User: The target is Cadherin-6.

Target sequence: EFYETFVCEKAKADQLIQTLHAVDKDDPYSGHQFSFSLAPEAASGSNFTIQDNKDNTAGILTRKNGYNRHEMSTYLLPVVISDNDYPVQSSTGTVTVRVCACDHHGNMQSCHAEALIHPLEVLFQ

Starting minibinder: SRLMFGPFNFEEDIAELKNELEQLRRNADEDDAEDRRKIRALERMIERYERRWEKDMRLLARQ

A model of the two together, with the target as the first chain:
């Protein structure tokens, strides 16, 4: 249940980096609407925001201009989804955001501390 | 109910939903209300995801 996504060191604030979607495994055809938010302990001071699109998806957006992988290479975002049933049910999962170096073309290169770009290493990141 | 979320890989996920819809249509009993309900729900979900994909593409183009 860990989801990993990536952000470019040169990203600007308010840029979409990943869209999430909600699934009800017990009734995937229910048509219920779910809401997304950051867990209360992470809501203030987060380096990313969760924007609920109100269509059972939500965007993870940057909150600042630039991320320095040598200061903080990985962020953990505890995301909560809730239904609007009675009683209300919710679930929490963690999204990992990894900071990567970017080239002039926007391609991410050094997503790990020791990562090197090698032809075979590009295969299936 | 078990609520989960995951990354939306819109092109791949939409293609998978369309394949599931095709399988449902092929196997469905036209007189079965539950089969019709599943088909309509999946059609609505695909439409919703395609709209989200288009909106996300517009946003990314402005970044």
């Amino acid at each position: 249940e860990f989801y990993e996504t990536f952000v470019c060191e040169k990203a600007k604030a308010d840029q979409l980096i990943q869209t999430l979607h909600a699934v009800d495994k017990d009734d995937p055809y229910s048509g219920h609407q779910f809401s997304f938010s950051l867990a209360p302990e992470a809501a203030s001071g987060s380096n990313f925001t969760i924007q609920d699109n109100k269509d059972n998806t939500a965007g993870i957006l940057t909150r600042k201009n630039g991320y320095n992988r040598h200061e903080m290479s990985t962020y953990l975002l505890p995301v909560v989804i809730s239904d609007n049933d009675y009683p209300v049910q919710s679930s929490t999962g963690t999204v990992t955001v990894r900071v990567c170096a970017c080239d002039h073309h926007g391609n991410m290169q050094s997503c790990h501390a020791e990562a090197l770009i090698h032809p075979l290493e590009v295969l299936f990141q | 109910s078990r609520l989960m979320f995951g990354p939306f890989n819109f092109e791949e996920d939409i293609a998978e939903l369309k394949n599931e819809l095709e399988q449902l249509r092929r196997n469905a009993d036209e007189d079965d209300a539950e089969d019709r309900r599943k088909i309509r729900a999946l059609e609505r979900m695909i439409e919703r995801y395609e709209r989200r994909w288009e909106k996300d593409m517009r946003l990314l183009a402005r970044q």

Expert: All structures and binding effects discussed here come from computation, not from experiment.

User: What does the binder change K38R do?

Expert: It is predicted to be neutral. K38, on the binder's second helix, rests against target Y29, while arginine finds no lasting partner. That contact seems dispensable, and the starting design remains the running best.

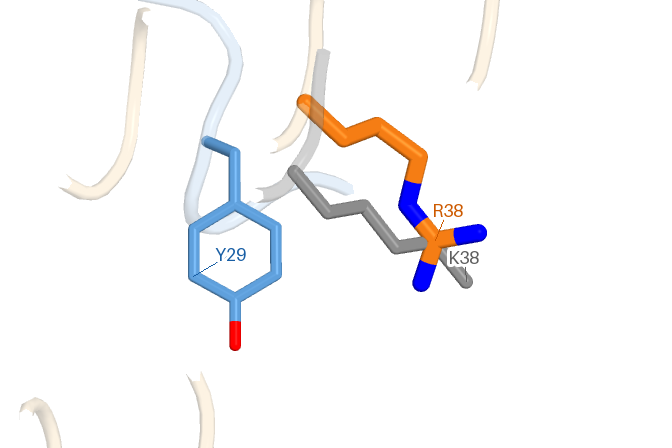
K38R beside target Y29, with the old side chain gray, the new one orange and the target blue. Each close-up shows one of several predicted models, with close polar atoms joined by dashes; the text counts only contacts that most of the models share.

User: How about D13E+K38M+L60D?

Expert: This candidate is expected to reduce affinity sharply, and it cannot be placed reliably on the target. Originally, binder D13 grazes target H21, K38 meets target Y29, and L60 lies against target L16. A charge beside that leucine could be costly, but the three effects cannot be separated here.

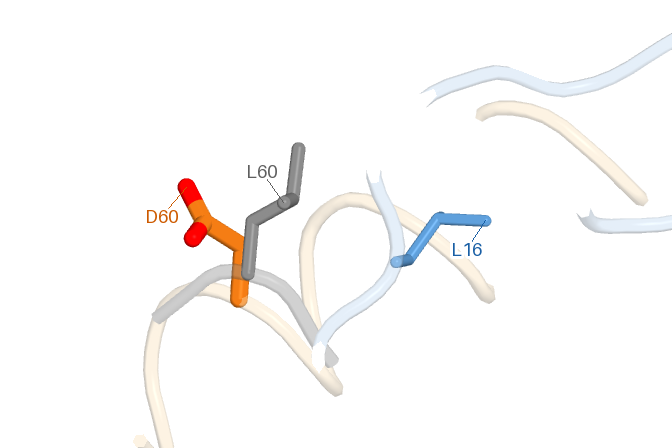
L60D laid onto the earlier design's pose, near target L16.

User: And L24V+R37D+Q63H?

Expert: The set is predicted to be deleterious. Binder position 24 makes no stable target contact with either residue. R37D removes a hydrogen bond to the backbone of target Y29, and Q63H stays against target Q15 but drops its bond to the L16 backbone. Binder E20 also loses its hydrogen bond to Y29. These losses may add up.

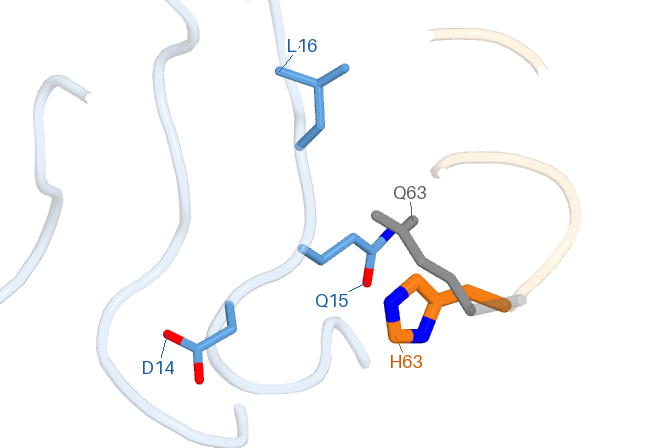
Q63H with target D14, Q15 and L16.

User: What happens with M4D+Y49Q+L59I?

Expert: A large drop in affinity is expected, with no dependable binding arrangement. In the running best, M4 pairs its backbone with target V23 and leans on K25, Y49 hydrogen-bonds to target H21, and L59 touches target L16. Aspartate favors strands poorly and might disturb the pairing, though any of the three could be responsible.

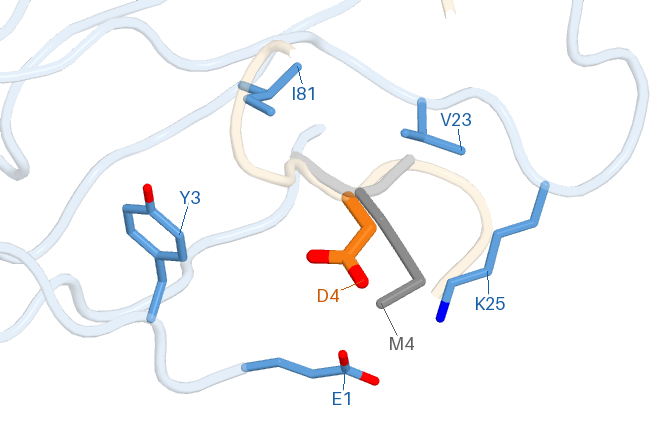
M4D among target E1, Y3, V23, K25 and I81.

User: What about R2E+A41G+Y49F?

Expert: Together they are predicted to be neutral. Binder E2 keeps the backbone bond to target K25 and adds a salt bridge with it, while G41 largely gives up alanine's contact with target Y29. F49 trades the hydrogen bond to target H21 for packing against H21, T57 and L120. Gains and losses may cancel, and the running best stands.

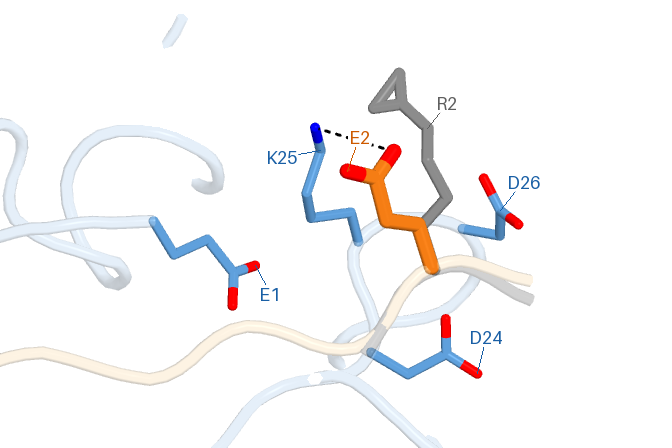
R2E near target E1, D24, K25 and D26.

User: What does L60F do?

Expert: Affinity is expected to stay level. Near the end of the binder's second helix, phenylalanine covers target L16 as leucine does, so the extra hydrophobic bulk seems to add nothing.

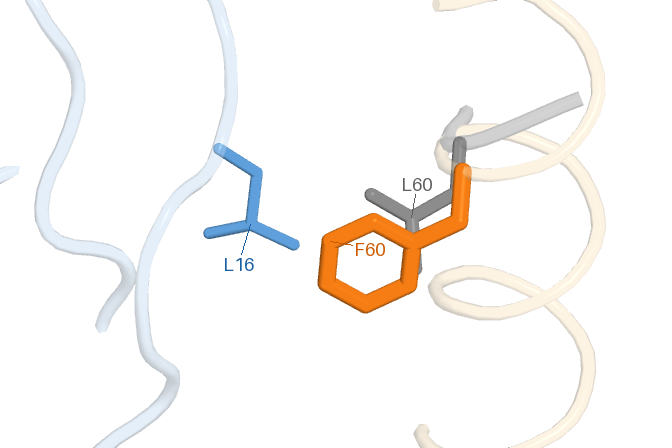
L60F next to target L16.

User: And M4Y?

Expert: The predicted effect is neutral. Tyrosine in the binder's strand preserves both the backbone pairing with target V23 and the contact with K25. Either long, largely nonpolar side chain appears to serve.

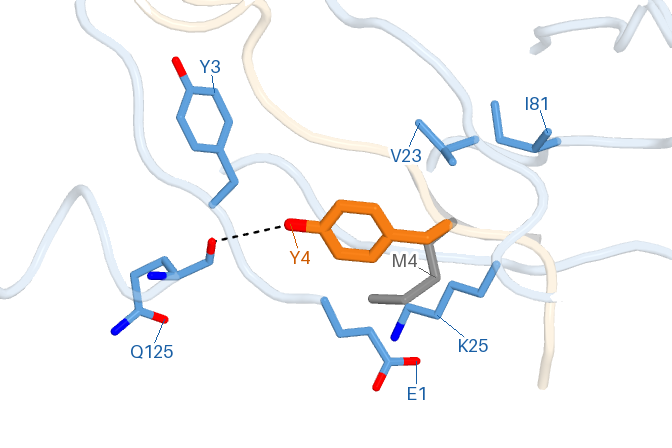
M4Y with nearby target residues, including Y3, V23 and K25.

User: How does L3P fare?

Expert: It is predicted to be neutral. Just ahead of the binder's strand, proline retains leucine's packing against target F34, I81 and S82 and the backbone bond to S91, but loses D24 and Q89. Binder F5 gains target F36, while binder R2 lets go of target K25 and D26. The trade looks even, and the starting design is still the running best.

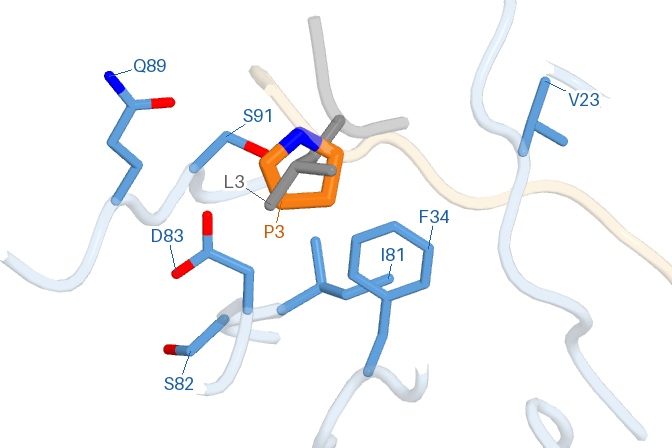
L3P among target residues including F34, I81, S82 and S91.

User: What about S1N+P7M+R52S?

Expert: This candidate is predicted to be strongly deleterious, and its position on the target is uncertain. Beforehand, binder S1 has no persistent contact, P7 sits against target Y3, and R52 lies along target N53 and T57 and forms a salt bridge with D55. Serine is too short and uncharged to replace arginine, a plausible cause that this combination cannot prove.

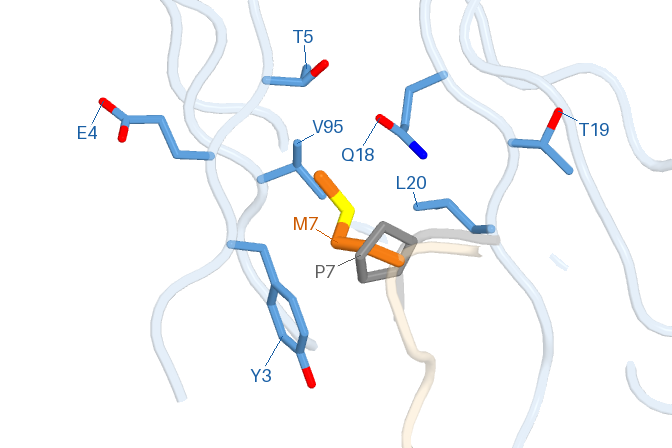
P7M near target residues including Y3, Q18 and L20.

User: What does D13T do?

Expert: It is expected to reduce affinity. On the binder's first helix, both residues only brush target H21, but binder Y49 now loses its hydrogen bond to that histidine. Aspartate may help organize this spot indirectly.

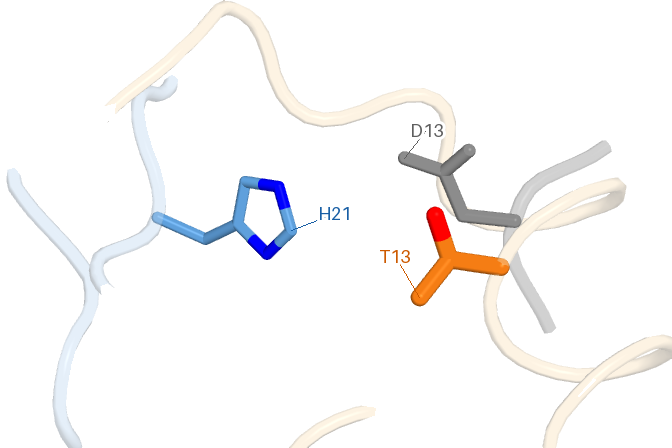
D13T beside target H21.

User: And F8Y+E20P+R48H?

Expert: A steep loss of affinity is predicted, without a trustworthy model of the complex. In the running best, F8 bonds to the backbone of target T19 and contacts T19, L20 and H21. Binder E20 and R48 hydrogen-bond to target Y29 and the D55 backbone, respectively. Proline could disrupt the first helix, but the other changes may also contribute.

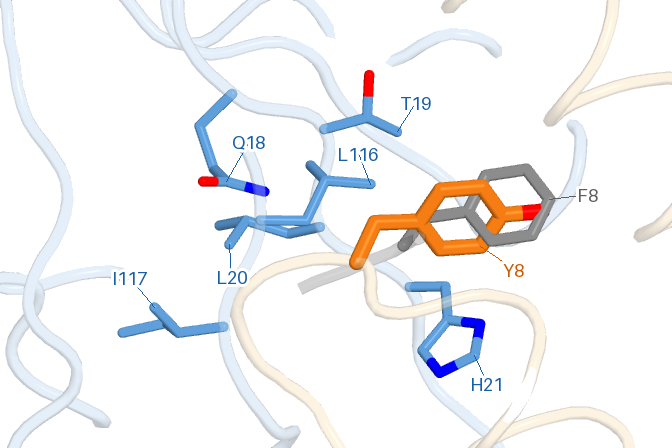
F8Y with target residues including T19, L20 and H21.

User: What about D13E by itself?

Expert: It is predicted to be strongly deleterious. Glutamate keeps the charge but loses aspartate's faint contact with target H21, which hardly explains so large an effect. With threonine also unfavorable, both length and charge may matter. This change could also suffice to explain the outcome of D13E+K38M+L60D.

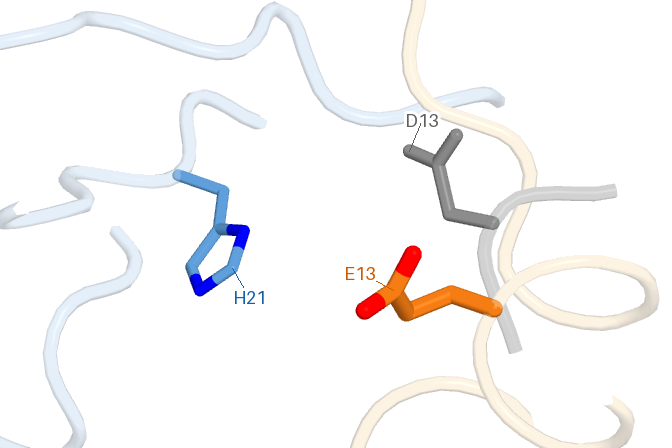
D13E near target H21.

User: And Y49F alone?

Expert: Affinity is expected to fall. Without the hydroxyl, the binder's ring rests on target T57 and cannot hydrogen-bond to H21. Binder L3 also loses its contacts with target D24 and S91. The hydroxyl appears useful, and the accompanying changes in R2E+A41G+Y49F may offset its absence there.

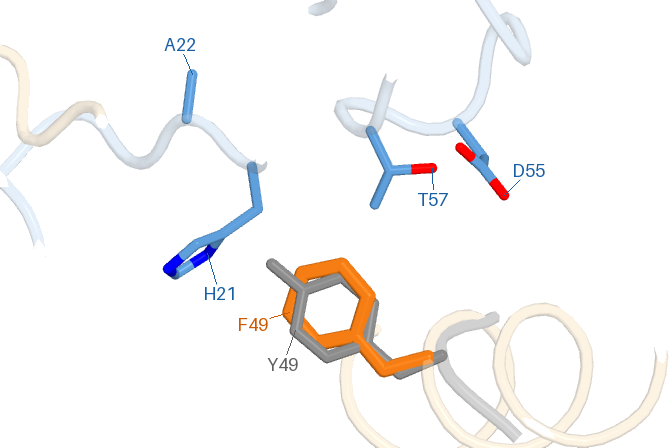
Y49F among target H21, A22, D55 and T57.

User: What happens with R52K?

Expert: The change is predicted to be highly deleterious, leaving no reliable placement despite the conserved charge. Arginine's broad, flat guanidinium group may be what lets it both lie against target N53 and T57 and pair with D55. That would also fit the earlier result with serine here.

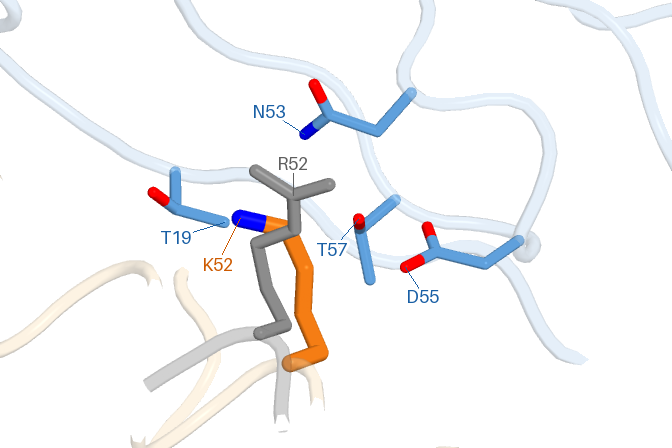
R52K with target T19, N53, D55 and T57.

User: How about F8M?

Expert: It is expected to enhance affinity, and this candidate becomes the running best. Just past the binder's strand, methionine keeps the backbone bond to target T19 and the packing on T19 and H21, while losing L20. A flexible side chain may fit more comfortably than a ring, although the contacts alone do not explain the gain.

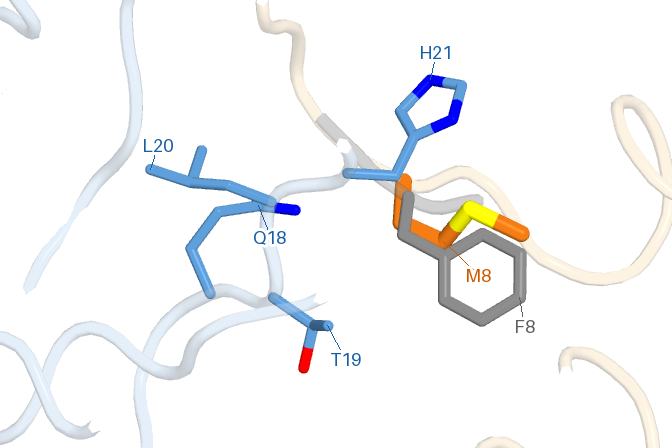
F8M beside target Q18, T19, L20 and H21.

User: What does L3P+P7L+A41N do on top of that?

Expert: The combination is predicted to be beneficial, and all three changes join F8M in the running best. P3 still meets target F34, I81, S82 and S91, exchanging D24 for Q89 and S90. L7 keeps target Y3 and also reaches Q18. N41 stays against target Y29 and adds a hydrogen bond to its backbone. Binder F5 again picks up target F36. No single change can take the credit, and L3P alone is predicted to be neutral in the starting design.

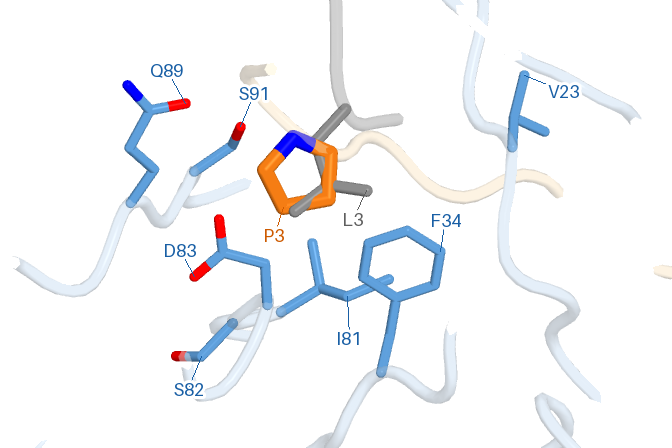
L3P with surrounding target residues, including F34, I81, Q89 and S91.

User: And G6H?

Expert: Little change in affinity is expected, so it is not kept. Histidine maintains the binder strand's backbone bond to target H21, hydrogen-bonds to Y3 and lies against H21 and V23. There is room for a side chain, but these added contacts bring no clear predicted benefit.

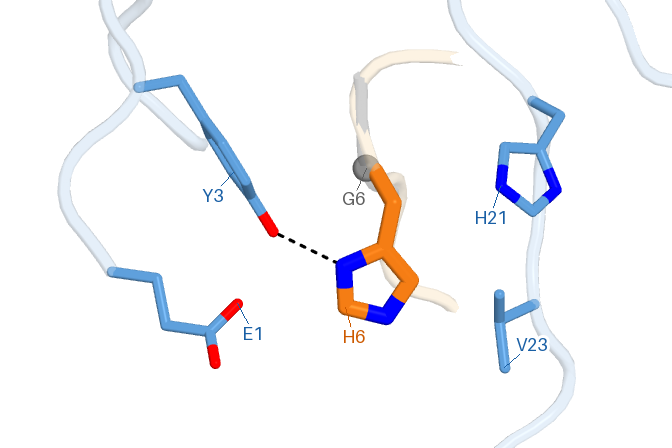
G6H among target E1, Y3, H21 and V23.

User: What about L59W?

Expert: It is predicted to be neutral, and the running best keeps leucine. Tryptophan gives up packing on target L16 for a hydrogen bond to the D14 backbone, and binder Q63 shifts its own bond from L16 to D14. The helix end seems to accept either arrangement.

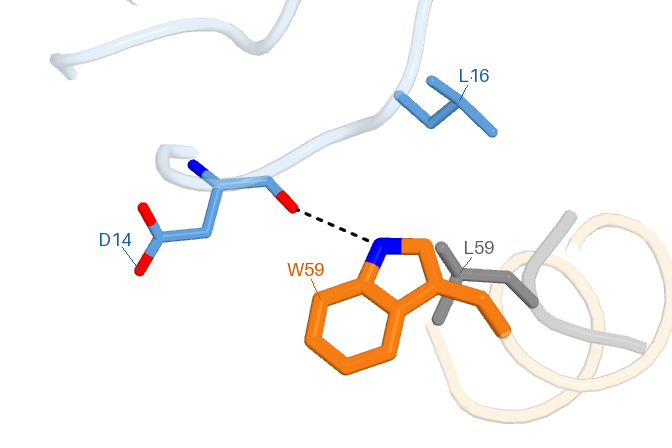
L59W near target D14 and L16.

User: Which design is best overall?

Expert: The one carrying L3P+P7L+F8M+A41N. It is expected to enhance affinity greatly over the start, and its interface is modelled with confidence.

Final sequence: SRPMFGLMNFEEDIAELKNELEQLRRNADEDDAEDRRKIRNLERMIERYERRWEKDMRLLARQ

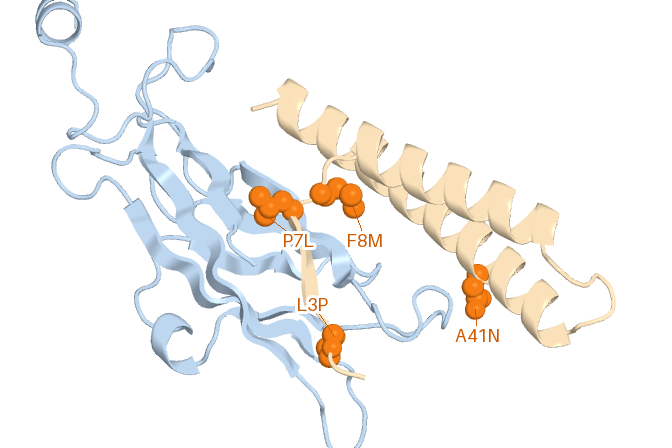
The final complex, with the target pale blue, the binder pale orange and the side chains that differ from the start as orange spheres.

User: What does this target want from a binder?

Expert: The predictions favor a short strand whose backbone pairs with target V23, H21 and T19 through binder positions 4, 6 and 8. Position 4 accepts methionine or tyrosine, position 6 glycine or histidine, and position 8 does better with methionine than phenylalanine. Binder F5, never varied, sits in a hydrophobic pocket of target Y3, L20, F36, V79, I81 and V95. Proline or leucine at binder position 3 covers target F34 and I81.

Along the second helix, the predictions favor R52 against target D55 and the hydroxyl of Y49 for target H21. N41 at target Y29 and the strand's L7 at target Y3 and Q18 are supported only as a set with P3. Extra bulk at binder positions 59 and 60 is tolerated without predicted gain.

Avoid treating similar residues as interchangeable: R52K, D13E and Y49F are each predicted to be deleterious alone. Keep binder D13 even though it scarcely reaches the target, and be wary of proline within a helix or of removing several hydrogen bonds at once.